# Redesigning an antibody against lumazine synthase, one round at a time

The target was 6,7-dimethyl-8-ribityllumazine synthase from an unclassified Candidatus Pelagibacter, an enzyme of riboflavin biosynthesis. The binder was an antibody Fv, a heavy-chain and a light-chain variable domain. Every structure and every outcome below was computed, not measured, and any of them could be mistaken.

Target sequence: MKKNCLIVISNFYQVISNNLLKGTIKILNDNKIKYDLRIVDGCFEIPQLVNILLKRKKYSFCVVLGCIIKGQTPHFSLLSKTVINEIMQISVKYSCPIGYGIISCINKKQAIIRSSGKKNKGAEATKAAISILKNI

Starting design: VH: QVQLVQSGAEVKKPGSSVKVSCKASGGSFSDAATGWVRQAPGQGLEWMGVISPYFEIKDYPQRFQGRVTITADESTATAYMELRSLRSDDTAVYYCARIPLGEDFFGFYDYWGQGTLVTVSS VL: DIQMTQSPSSLSASVGDRVTITCRASDMIINNVNWYQHKPGEAPKLLIYSAKKLHTGVPSRFSGSGSGTDFTLTINNLQPEDFATYYCQQGGLTLLSFGGGTKVEIK

The two are predicted to dock like this:
Amino acid sequence: MKKNCLIVISNFYQVISNNLLKGTIKILNDNKIKYDLRIVDGCFEIPQLVNILLKRKKYSFCVVLGCIIKGQTPHFSLLSKTVINEIMQISVKYSCPIGYGIISCINKKQAIIRSSGKKNKGAEATKAAISILKNI
Amino acid sequence: QVQLVQSGAEVKKPGSSVKVSCKASGGSFSDAATGWVRQAPGQGLEWMGVISPYFEIKDYPQRFQGRVTITADESTATAYMELRSLRSDDTAVYYCARIPLGEDFFGFYDYWGQGTLVTVSS
Amino acid sequence: DIQMTQSPSSLSASVGDRVTITCRASDMIINNVNWYQHKPGEAPKLLIYSAKKLHTGVPSRFSGSGSGTDFTLTINNLQPEDFATYYCQQGGLTLLSFGGGTKVEIK
Repeated sequence: MKKNCLIVISNFYQVISNNLLKGTIKILNDNKIKYDLRIVDGCFEIPQLVNILLKRKKYSFCVVLGCIIKGQTPHFSLLSKTVINEIMQISVKYSCPIGYGIISCINKKQAIIRSSGKKNKGAEATKAAISILKNI
Repeated sequence: QVQLVQSGAEVKKPGSSVKVSCKASGGSFSDAATGWVRQAPGQGLEWMGVISPYFEIKDYPQRFQGRVTITADESTATAYMELRSLRSDDTAVYYCARIPLGEDFFGFYDYWGQGTLVTVSS
Repeated sequence: DIQMTQSPSSLSASVGDRVTITCRASDMIINNVNWYQHKPGEAPKLLIYSAKKLHTGVPSRFSGSGSGTDFTLTINNLQPEDFATYYCQQGGLTLLSFGGGTKVEIK
């Protein structure tokens, strides 16, 4: 059976998120993995939607994508910690690998760097999730 | 107003290389990226790569990875594109273009250079 | 890499016509599609960004629409100065691609 991936992405920083998505899609295409894409407004919505969707449909793995920038996002530290903690708990709850491509950045320069080229965190998160599957 | 001024037209032989310059003025060079796009006769626009030293961006399409080098000099606000091992099908107009990286950047080219004709013939 | 398939490759129209040009992406895009106008002897000019946002100074007869993989440029009330080649672009910062272009010619 072919593997399938759920992508849940925040569009709050549209170009940053699209860059992360390009990295993810390239890795999925290189591995011939089909995907479903769901878009939310902010990173706070990501764990909520992932939990709902994994309850309804089985996926081989999931990738979450988004960007949180200090000073432009209220409660930066709290939001960043809450989202990563909830994603980890959801991954354990459903025994579903979740590639974590939500980047928490101190400024816009860091966000651009981490969403581009070889430092593209979307691609890295996708590879990490696929690597977990190879050990099952 | 932002302006991008490119170096003049060039005639080259197959197997040689060309280096096109693109000088920006009227704006902040470090708050933007510079992309390169070419158009061969009778063909569409073809993306060749992008650079922004401040944002640590440098990328090329896979088909150009071994032949193109894009560099930039922030002190002179000038970007360069070098294409090596030229072939006759590299004859094209080469454009530089600016991607603004401001607060709400949207990933478009807002200003373009005038274009540089590179002719590759024996 | 995401491929942009643009159609038609050319069309003929009269002044005053409504023209529709389509662009299809090989993978999903979150509205990061730009449209450019290119006339012979000139550099390309941005018309539409982020699928539907009109660039400053562009006449309101130009509009963009679409989502996912399918995007459209519409020119209402075609004017003599609108005869040009139009390109869609999967935008962003890296891994960019252009559609093949649509040449709009006067009848």

Residues are numbered sequentially along each chain.

In the starting model, the heavy chain lay over the target's C-terminal helix and the loop after it. Heavy-chain Y54 packed on target K109 and made a backbone hydrogen bond to it, heavy-chain E56 formed a salt bridge with target K119, and heavy-chain F105 nestled among target V15, I16, K108 and I112. The light chain covered the neighboring surface: I30 sat in a greasy patch of target I9, L21 and I39, D27 hydrogen-bonded to target N29 and Y35, and the third CDR loop gathered around target K22.

Each round tested substitutions on the incumbent, the best design so far.

## Round 1: heavy-chain Y54->K and light-chain S50->I

Relative to the incumbent, heavy-chain Y54->K with light-chain S50->I was predicted to leave complex formation with the target about unaffected, so the incumbent stayed. Heavy-chain Y54 had packed on target K109; K54 lost that packing but kept the backbone hydrogen bond. Light-chain S50 had hydrogen-bonded to target Q14, which I50 only grazed. The surviving backbone bond may have softened the cost of placing one lysine near another.

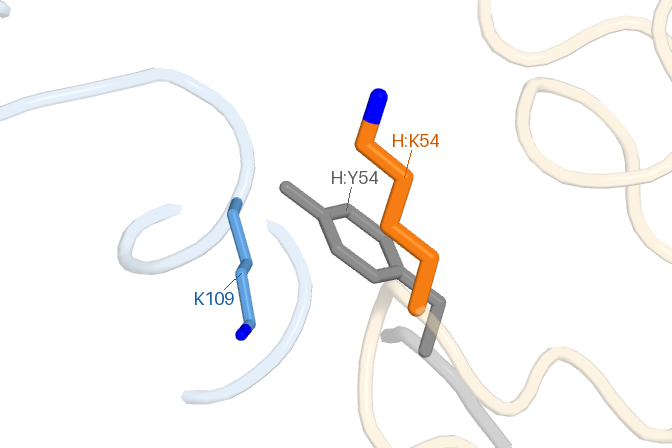
Heavy-chain Y54->K beside target K109, with the old side chain in gray, the new one in orange and the target in blue. In every panel, a dashed line is a polar contact in that particular model; a bond that most other predictions lack is treated as absent in the text.

## Round 2: heavy-chain Y54->E, I57->F and D104->S, and light-chain L93->M

When it came to heavy-chain Y54->E, I57->F and D104->S with light-chain L93->M, predicted binding to the target got worse, and the incumbent stayed. Heavy-chain E54 lost both of tyrosine's contacts with target K109, so opposite charge alone did not secure the lysine in this model. Heavy-chain F57 and light-chain M93 still packed on target I112, as I57 and L93 had, while S104 gave up a slight touch on target K108. Heavy-chain F105 also lost its packing on target I112. The four substitutions cannot be separated.

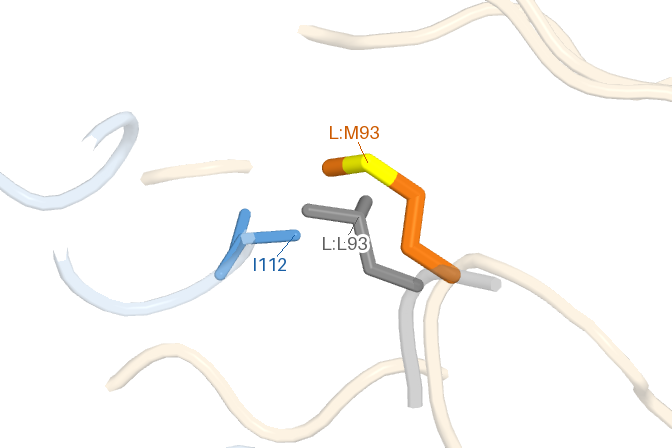
Light-chain L93->M near target I112, with the old binder laid onto the new pose.

## Round 3: light-chain L93->I and L95->G

What happened to predicted binding with light-chain L93->I and L95->G was that it went up by a large margin, and both substitutions were carried forward. Light-chain L93 had packed on target I112; I93 reached target V15 as well. Light-chain L95 had packed on target K22, and G95 scarcely met it. A plausible reading is that more nonpolar contact at 93 helped, while little was lost by removing a greasy side chain from a charged lysine, though the pair was tested only together.

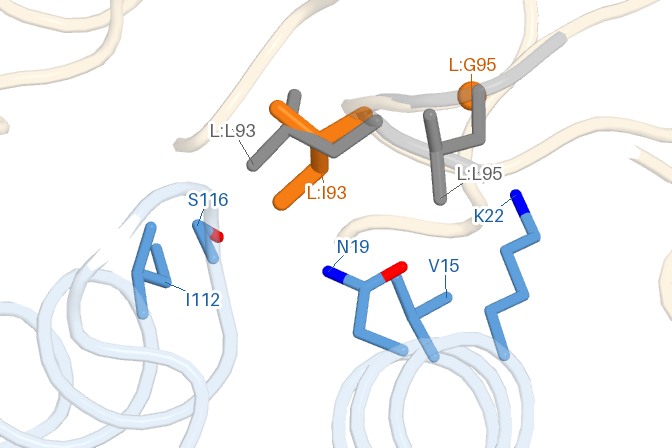
Light-chain L93->I and L95->G, with target V15, N19, K22, I112 and S116.

## Round 4: heavy-chain F106->K and light-chain I29->V, I30->L and N32->D

With heavy-chain F106->K and light-chain I29->V, I30->L and N32->D, the association of this binder with the target was predicted to improve, and all four became part of the incumbent. Light-chain L30 kept I30's packing on target I9, L21 and I39 and its backbone hydrogen bond to N18, trading contact with target N11 for S17 and N18. Light-chain D32 added a hydrogen bond to target N18, where N32 had only packed. V29 still brushed N18, and heavy-chain K106 lost a faint touch on target V15. Heavy-chain F105, itself unchanged, gained packing on target Y13, I69 and A111. The added polar contact at 32 may have contributed, but no single substitution can take the credit.

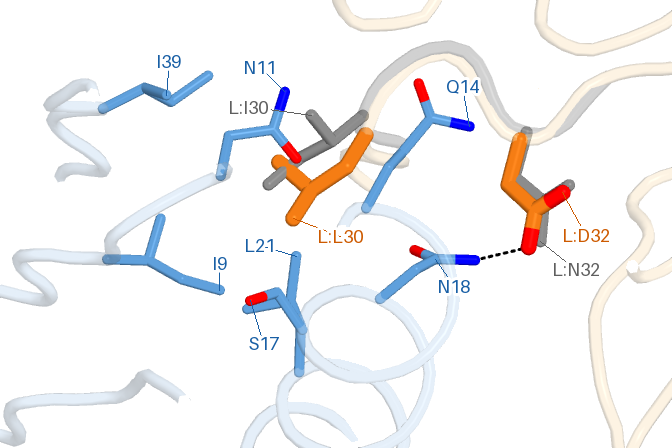
Light-chain I30->L and N32->D, with target I9, N11, Q14, S17, N18, L21 and I39.

## Round 5: heavy-chain F105->W and light-chain G91->Y

Effect on predicted affinity, heavy-chain F105->W with light-chain G91->Y: strongly detrimental, and the incumbent stayed. Heavy-chain F105 had packed on target Y13, I16, I69, K108, A111 and I112; W105 lost A111 and I112. Light-chain Y91 kept G91's backbone hydrogen bond to target K22 and gained contacts with V15 and N18, yet light-chain M28 and N31 lost backbone hydrogen bonds to target Y35 and Q14. Two bulkier side chains may have disturbed the fit around them.

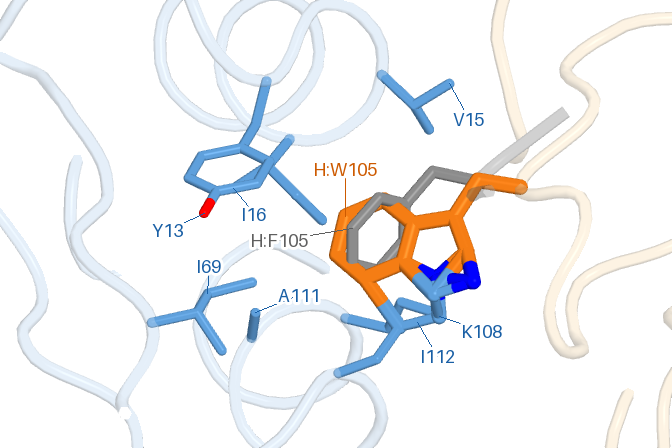
Heavy-chain F105->W, with target Y13, V15, I16, I69, K108, A111 and I112.

## Round 6: heavy-chain L101->Q and F105->L

Relative to the incumbent, heavy-chain L101->Q with F105->L was predicted to disfavor complex formation with the target, so neither was kept. Heavy-chain L105 still packed on target I16, K108 and I112 and gained V15, but lost F105's packing on Y13, I69 and A111. Q101 gave up L101's light touch on target I112. The smaller, non-aromatic side chain at 105 probably filled less of this site, though Q101 may share the blame.

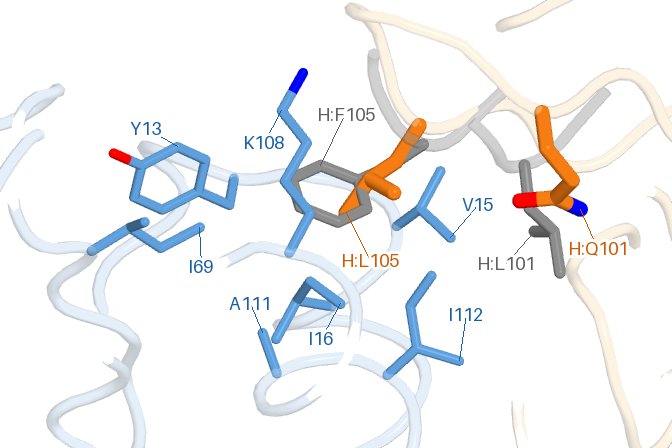
Heavy-chain F105->L and L101->Q, with target Y13, V15, I16, I69, K108, A111 and I112.

## Round 7: light-chain Q90->F and T94->A

When it came to light-chain Q90->F and T94->A, predicted binding to the target got much worse, and the incumbent stayed. Light-chain Q90 had hydrogen-bonded to target K22; F90 packed on K22 and N18 instead. A94 kept T94's backbone bond to K22 but lost its hydrogen bond to target N19. Across the interface, heavy-chain E56 exchanged its salt bridge with target K119 for one with K109. Both substitutions removed polar groups from a polar part of the site, a likely handicap.

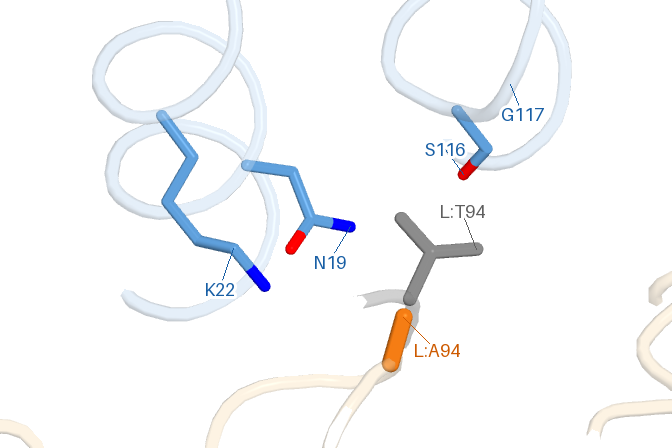
Light-chain T94->A, with target N19, K22, S116 and G117.

## Round 8: heavy-chain F105->R and light-chain Q90->F

What happened to predicted binding with heavy-chain F105->R and light-chain Q90->F was that it went down sharply, and the incumbent stayed. The model gave no trustworthy placement, so the new contacts cannot be read. What was at stake was F105's broad packing and Q90's hydrogen bond to target K22. Arginine at 105 would bring positive charge toward target K108, a plausible source of repulsion.

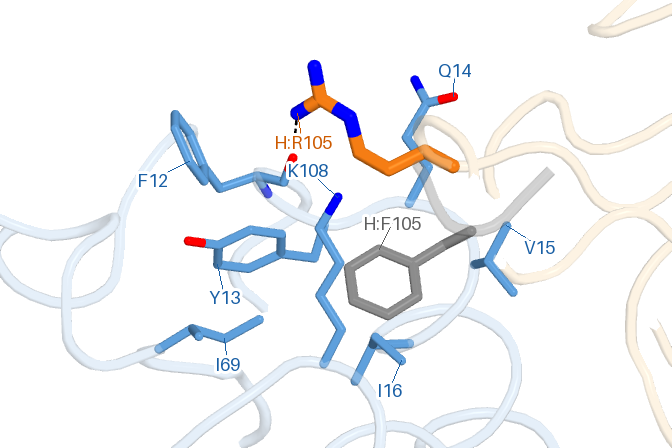
Heavy-chain F105->R, with target F12, Y13, Q14, V15, I16, I69 and K108.

## Round 9: heavy-chain L101->Y, G102->D and F105->M, and light-chain L30->F

With heavy-chain L101->Y, G102->D and F105->M and light-chain L30->F, the association of this binder with the target was predicted to deteriorate badly, and the incumbent stayed. Heavy-chain F105 and light-chain L30 had each anchored a nonpolar cluster, while L101 and G102 had made only light contact with target I112 and K108. Again the pose was unreliable, so contacts cannot show which of the four did the damage.

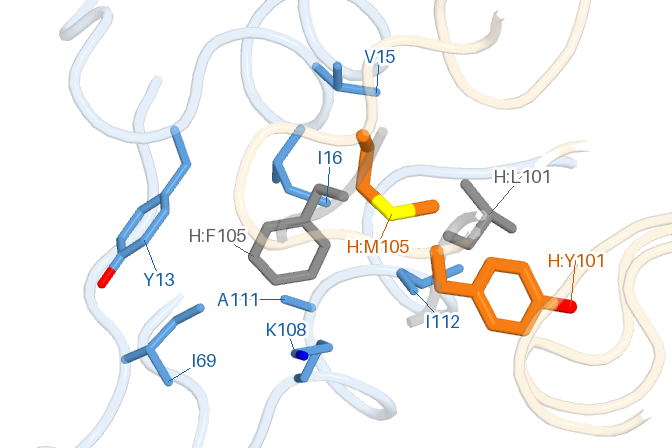
Heavy-chain F105->M and L101->Y laid onto the earlier design's pose, with target Y13, V15, I16, I69, K108, A111 and I112.

## Round 10: heavy-chain Y54->I and D104->N

Effect on predicted affinity, heavy-chain Y54->I with D104->N: strongly detrimental, and the incumbent stayed. Heavy-chain I54 only skimmed target K109, losing both Y54's packing and its backbone hydrogen bond. N104 swapped D104's glancing touch on target K108 for one on F12. Light-chain D27 and M28 also lost hydrogen bonds to target Y35. Isoleucine, lacking an aromatic ring and a polar group, may be a poor partner for a lysine.

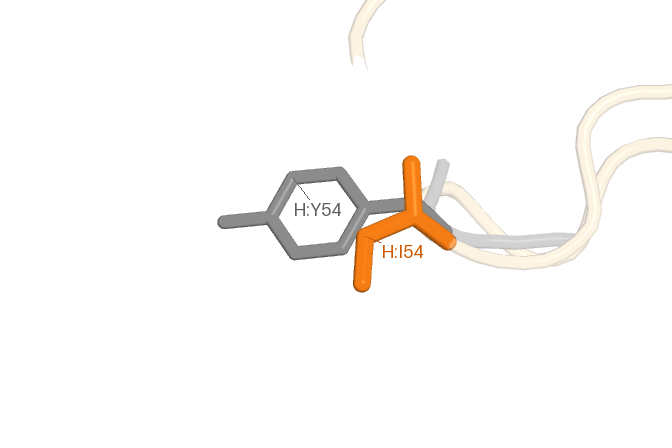
Heavy-chain Y54->I, with the old binder laid onto the new pose and no target residue close enough to be drawn.

## Round 11: heavy-chain F105->G and light-chain I93->L

Relative to the incumbent, heavy-chain F105->G with light-chain I93->L was predicted to disfavor complex formation with the target, so neither was kept. Heavy-chain G105 merely grazed target V15 and K108, where F105 had packed on six residues. Light-chain L93 held I93's packing on target V15, N19 and I112 but lost its backbone hydrogen bond to N19. The missing side chain at 105 is the simplest explanation, though position 93 changed too.

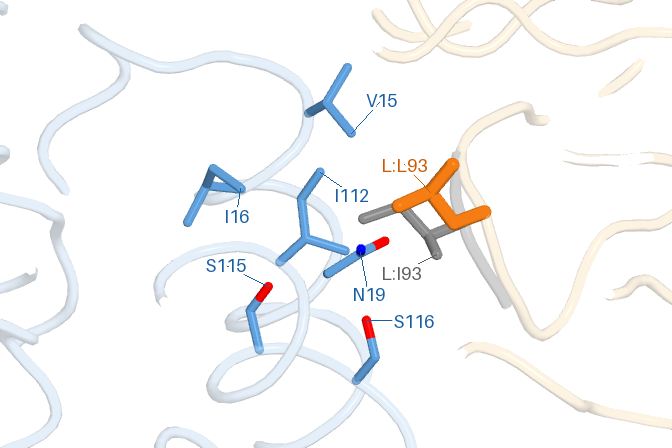
Light-chain I93->L, with target V15, I16, N19, I112, S115 and S116.

## Round 12: heavy-chain Y54->L and G102->R

When it came to heavy-chain Y54->L and G102->R, predicted binding to the target got much worse, and the incumbent stayed. Heavy-chain L54 still packed on target K109 but lost Y54's backbone hydrogen bond. R102, like G102, only brushed target K108, and F105 lost its packing on A111. Setting arginine's positive charge near K108 may have hurt, but the pair cannot be untangled.

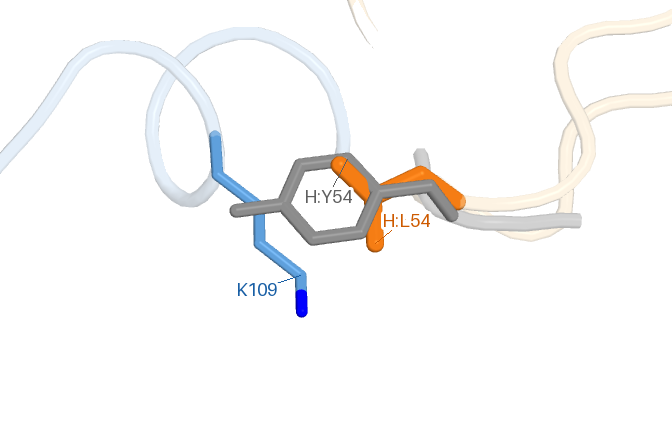
Heavy-chain Y54->L beside target K109.

## Round 13: heavy-chain K58->E and I99->L

What happened to predicted binding with heavy-chain K58->E and I99->L was that it went up, and both substitutions were carried forward. Neither position held a steady contact with the target before or after. Elsewhere, heavy-chain E103 gained a backbone hydrogen bond to target K108, while F105 lost packing on A111 and light-chain I93 lost packing on N19. These mixed shifts do not explain the gain.

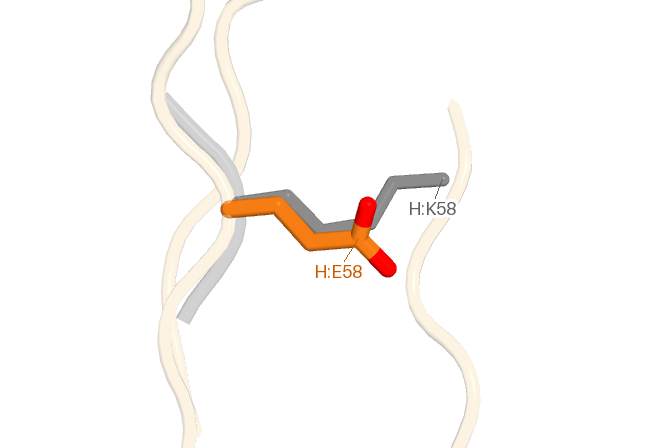
Heavy-chain K58->E, with no target residue close enough to be drawn.

## Round 14: light-chain L30->W and G92->K

With light-chain L30->W and G92->K, the association of this binder with the target was predicted to deteriorate badly, and the incumbent stayed. Light-chain L30 had packed on target I9, S17, N18, L21 and I39, with backbone hydrogen bonds to Q14 and N18; G92 had lightly touched V15, N19 and K22. No dependable pose emerged for the variant. Tryptophan's bulk may have been too much for the patch that held leucine, and K92 would add positive charge near K22.

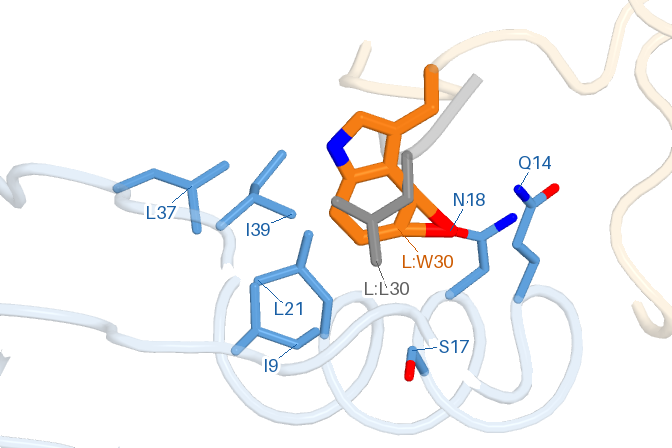
Light-chain L30->W, with target I9, Q14, S17, N18, L21, L37 and I39.

## Round 15: light-chain D27->S, V29->P, D32->E and G95->K

Effect on predicted affinity, light-chain D27->S, V29->P, D32->E and G95->K: strongly detrimental, and the incumbent stayed. Light-chain D27 had hydrogen-bonded to target N29 and Y35, D32 to N18, and G95 through its backbone to K22, while V29 only touched N18. The variant's placement was too uncertain to show what replaced them. Lysine at 95 would put like charge near K22, one possible problem among four.

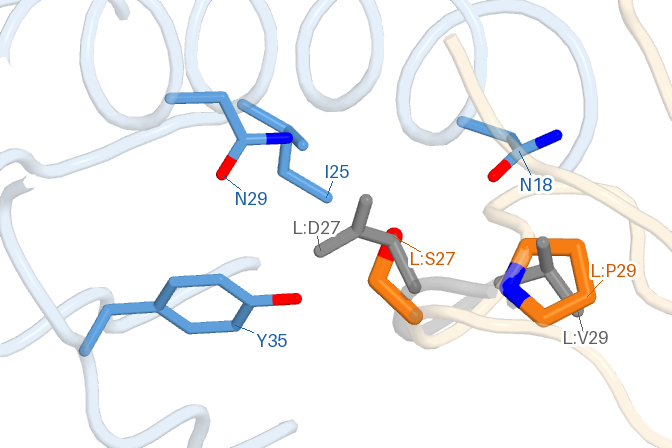
Light-chain D27->S and V29->P laid onto the earlier design's pose, with target N18, I25, N29 and Y35.

## The final design

The best design was the one from round 13, predicted to bind far better than the start. It carried heavy-chain K58->E, I99->L and F106->K, and light-chain I29->V, I30->L, N32->D, L93->I and L95->G.

Final design: VH: QVQLVQSGAEVKKPGSSVKVSCKASGGSFSDAATGWVRQAPGQGLEWMGVISPYFEIEDYPQRFQGRVTITADESTATAYMELRSLRSDDTAVYYCARLPLGEDFKGFYDYWGQGTLVTVSS VL: DIQMTQSPSSLSASVGDRVTITCRASDMVLNDVNWYQHKPGEAPKLLIYSAKKLHTGVPSRFSGSGSGTDFTLTINNLQPEDFATYYCQQGGITGLSFGGGTKVEIK

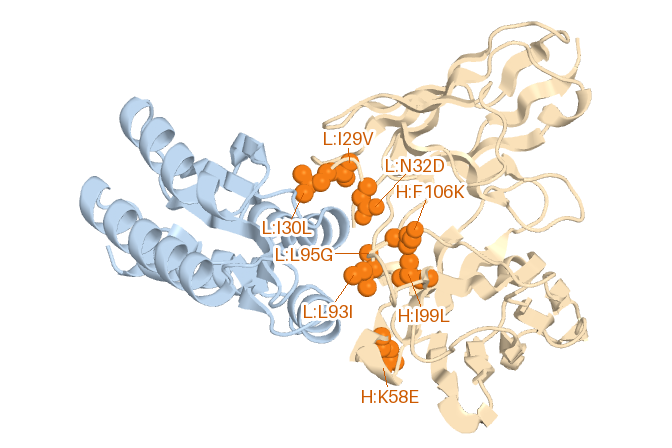
The whole final complex, with the target in pale blue, the binder in pale orange and the side chains that differ from the start as orange spheres.

## What this target wants from a binder

The predictions favor an aromatic, phenylalanine-sized side chain at heavy-chain 105, set among target Y13, V15, I16, I69, K108 and I112. Tryptophan, leucine, methionine, arginine and glycine there all appeared in weaker designs, though always alongside other substitutions. Heavy-chain Y54 looks like the safest choice beside target K109: lysine roughly tied, while glutamate, isoleucine and leucine came in losing combinations.

On the light chain, the predictions favor a mid-sized aliphatic residue at 30, against target I9, L21 and I39; leucine arrived with a gain, and phenylalanine and tryptophan with large losses. Isoleucine at 93 suits target V15 and I112, with leucine and methionine appearing only in weaker company. Polar groups look worth keeping where the target is polar: D27 facing N29 and Y35, D32 facing N18, Q90 facing K22 and T94 facing N19. Phenylalanine at 90 featured in two large losses.

Around target K22 and K108, the predictions advise against extra positive charge and bulk. Glycine at light-chain 95 and heavy-chain 102 accompanied the better designs, and lysine or arginine there accompanied much weaker ones. Because nearly all of this evidence comes from combined substitutions, each preference is a hypothesis to test one residue at a time. The gain with heavy-chain E58 and L99 is a reminder that contacts do not account for everything.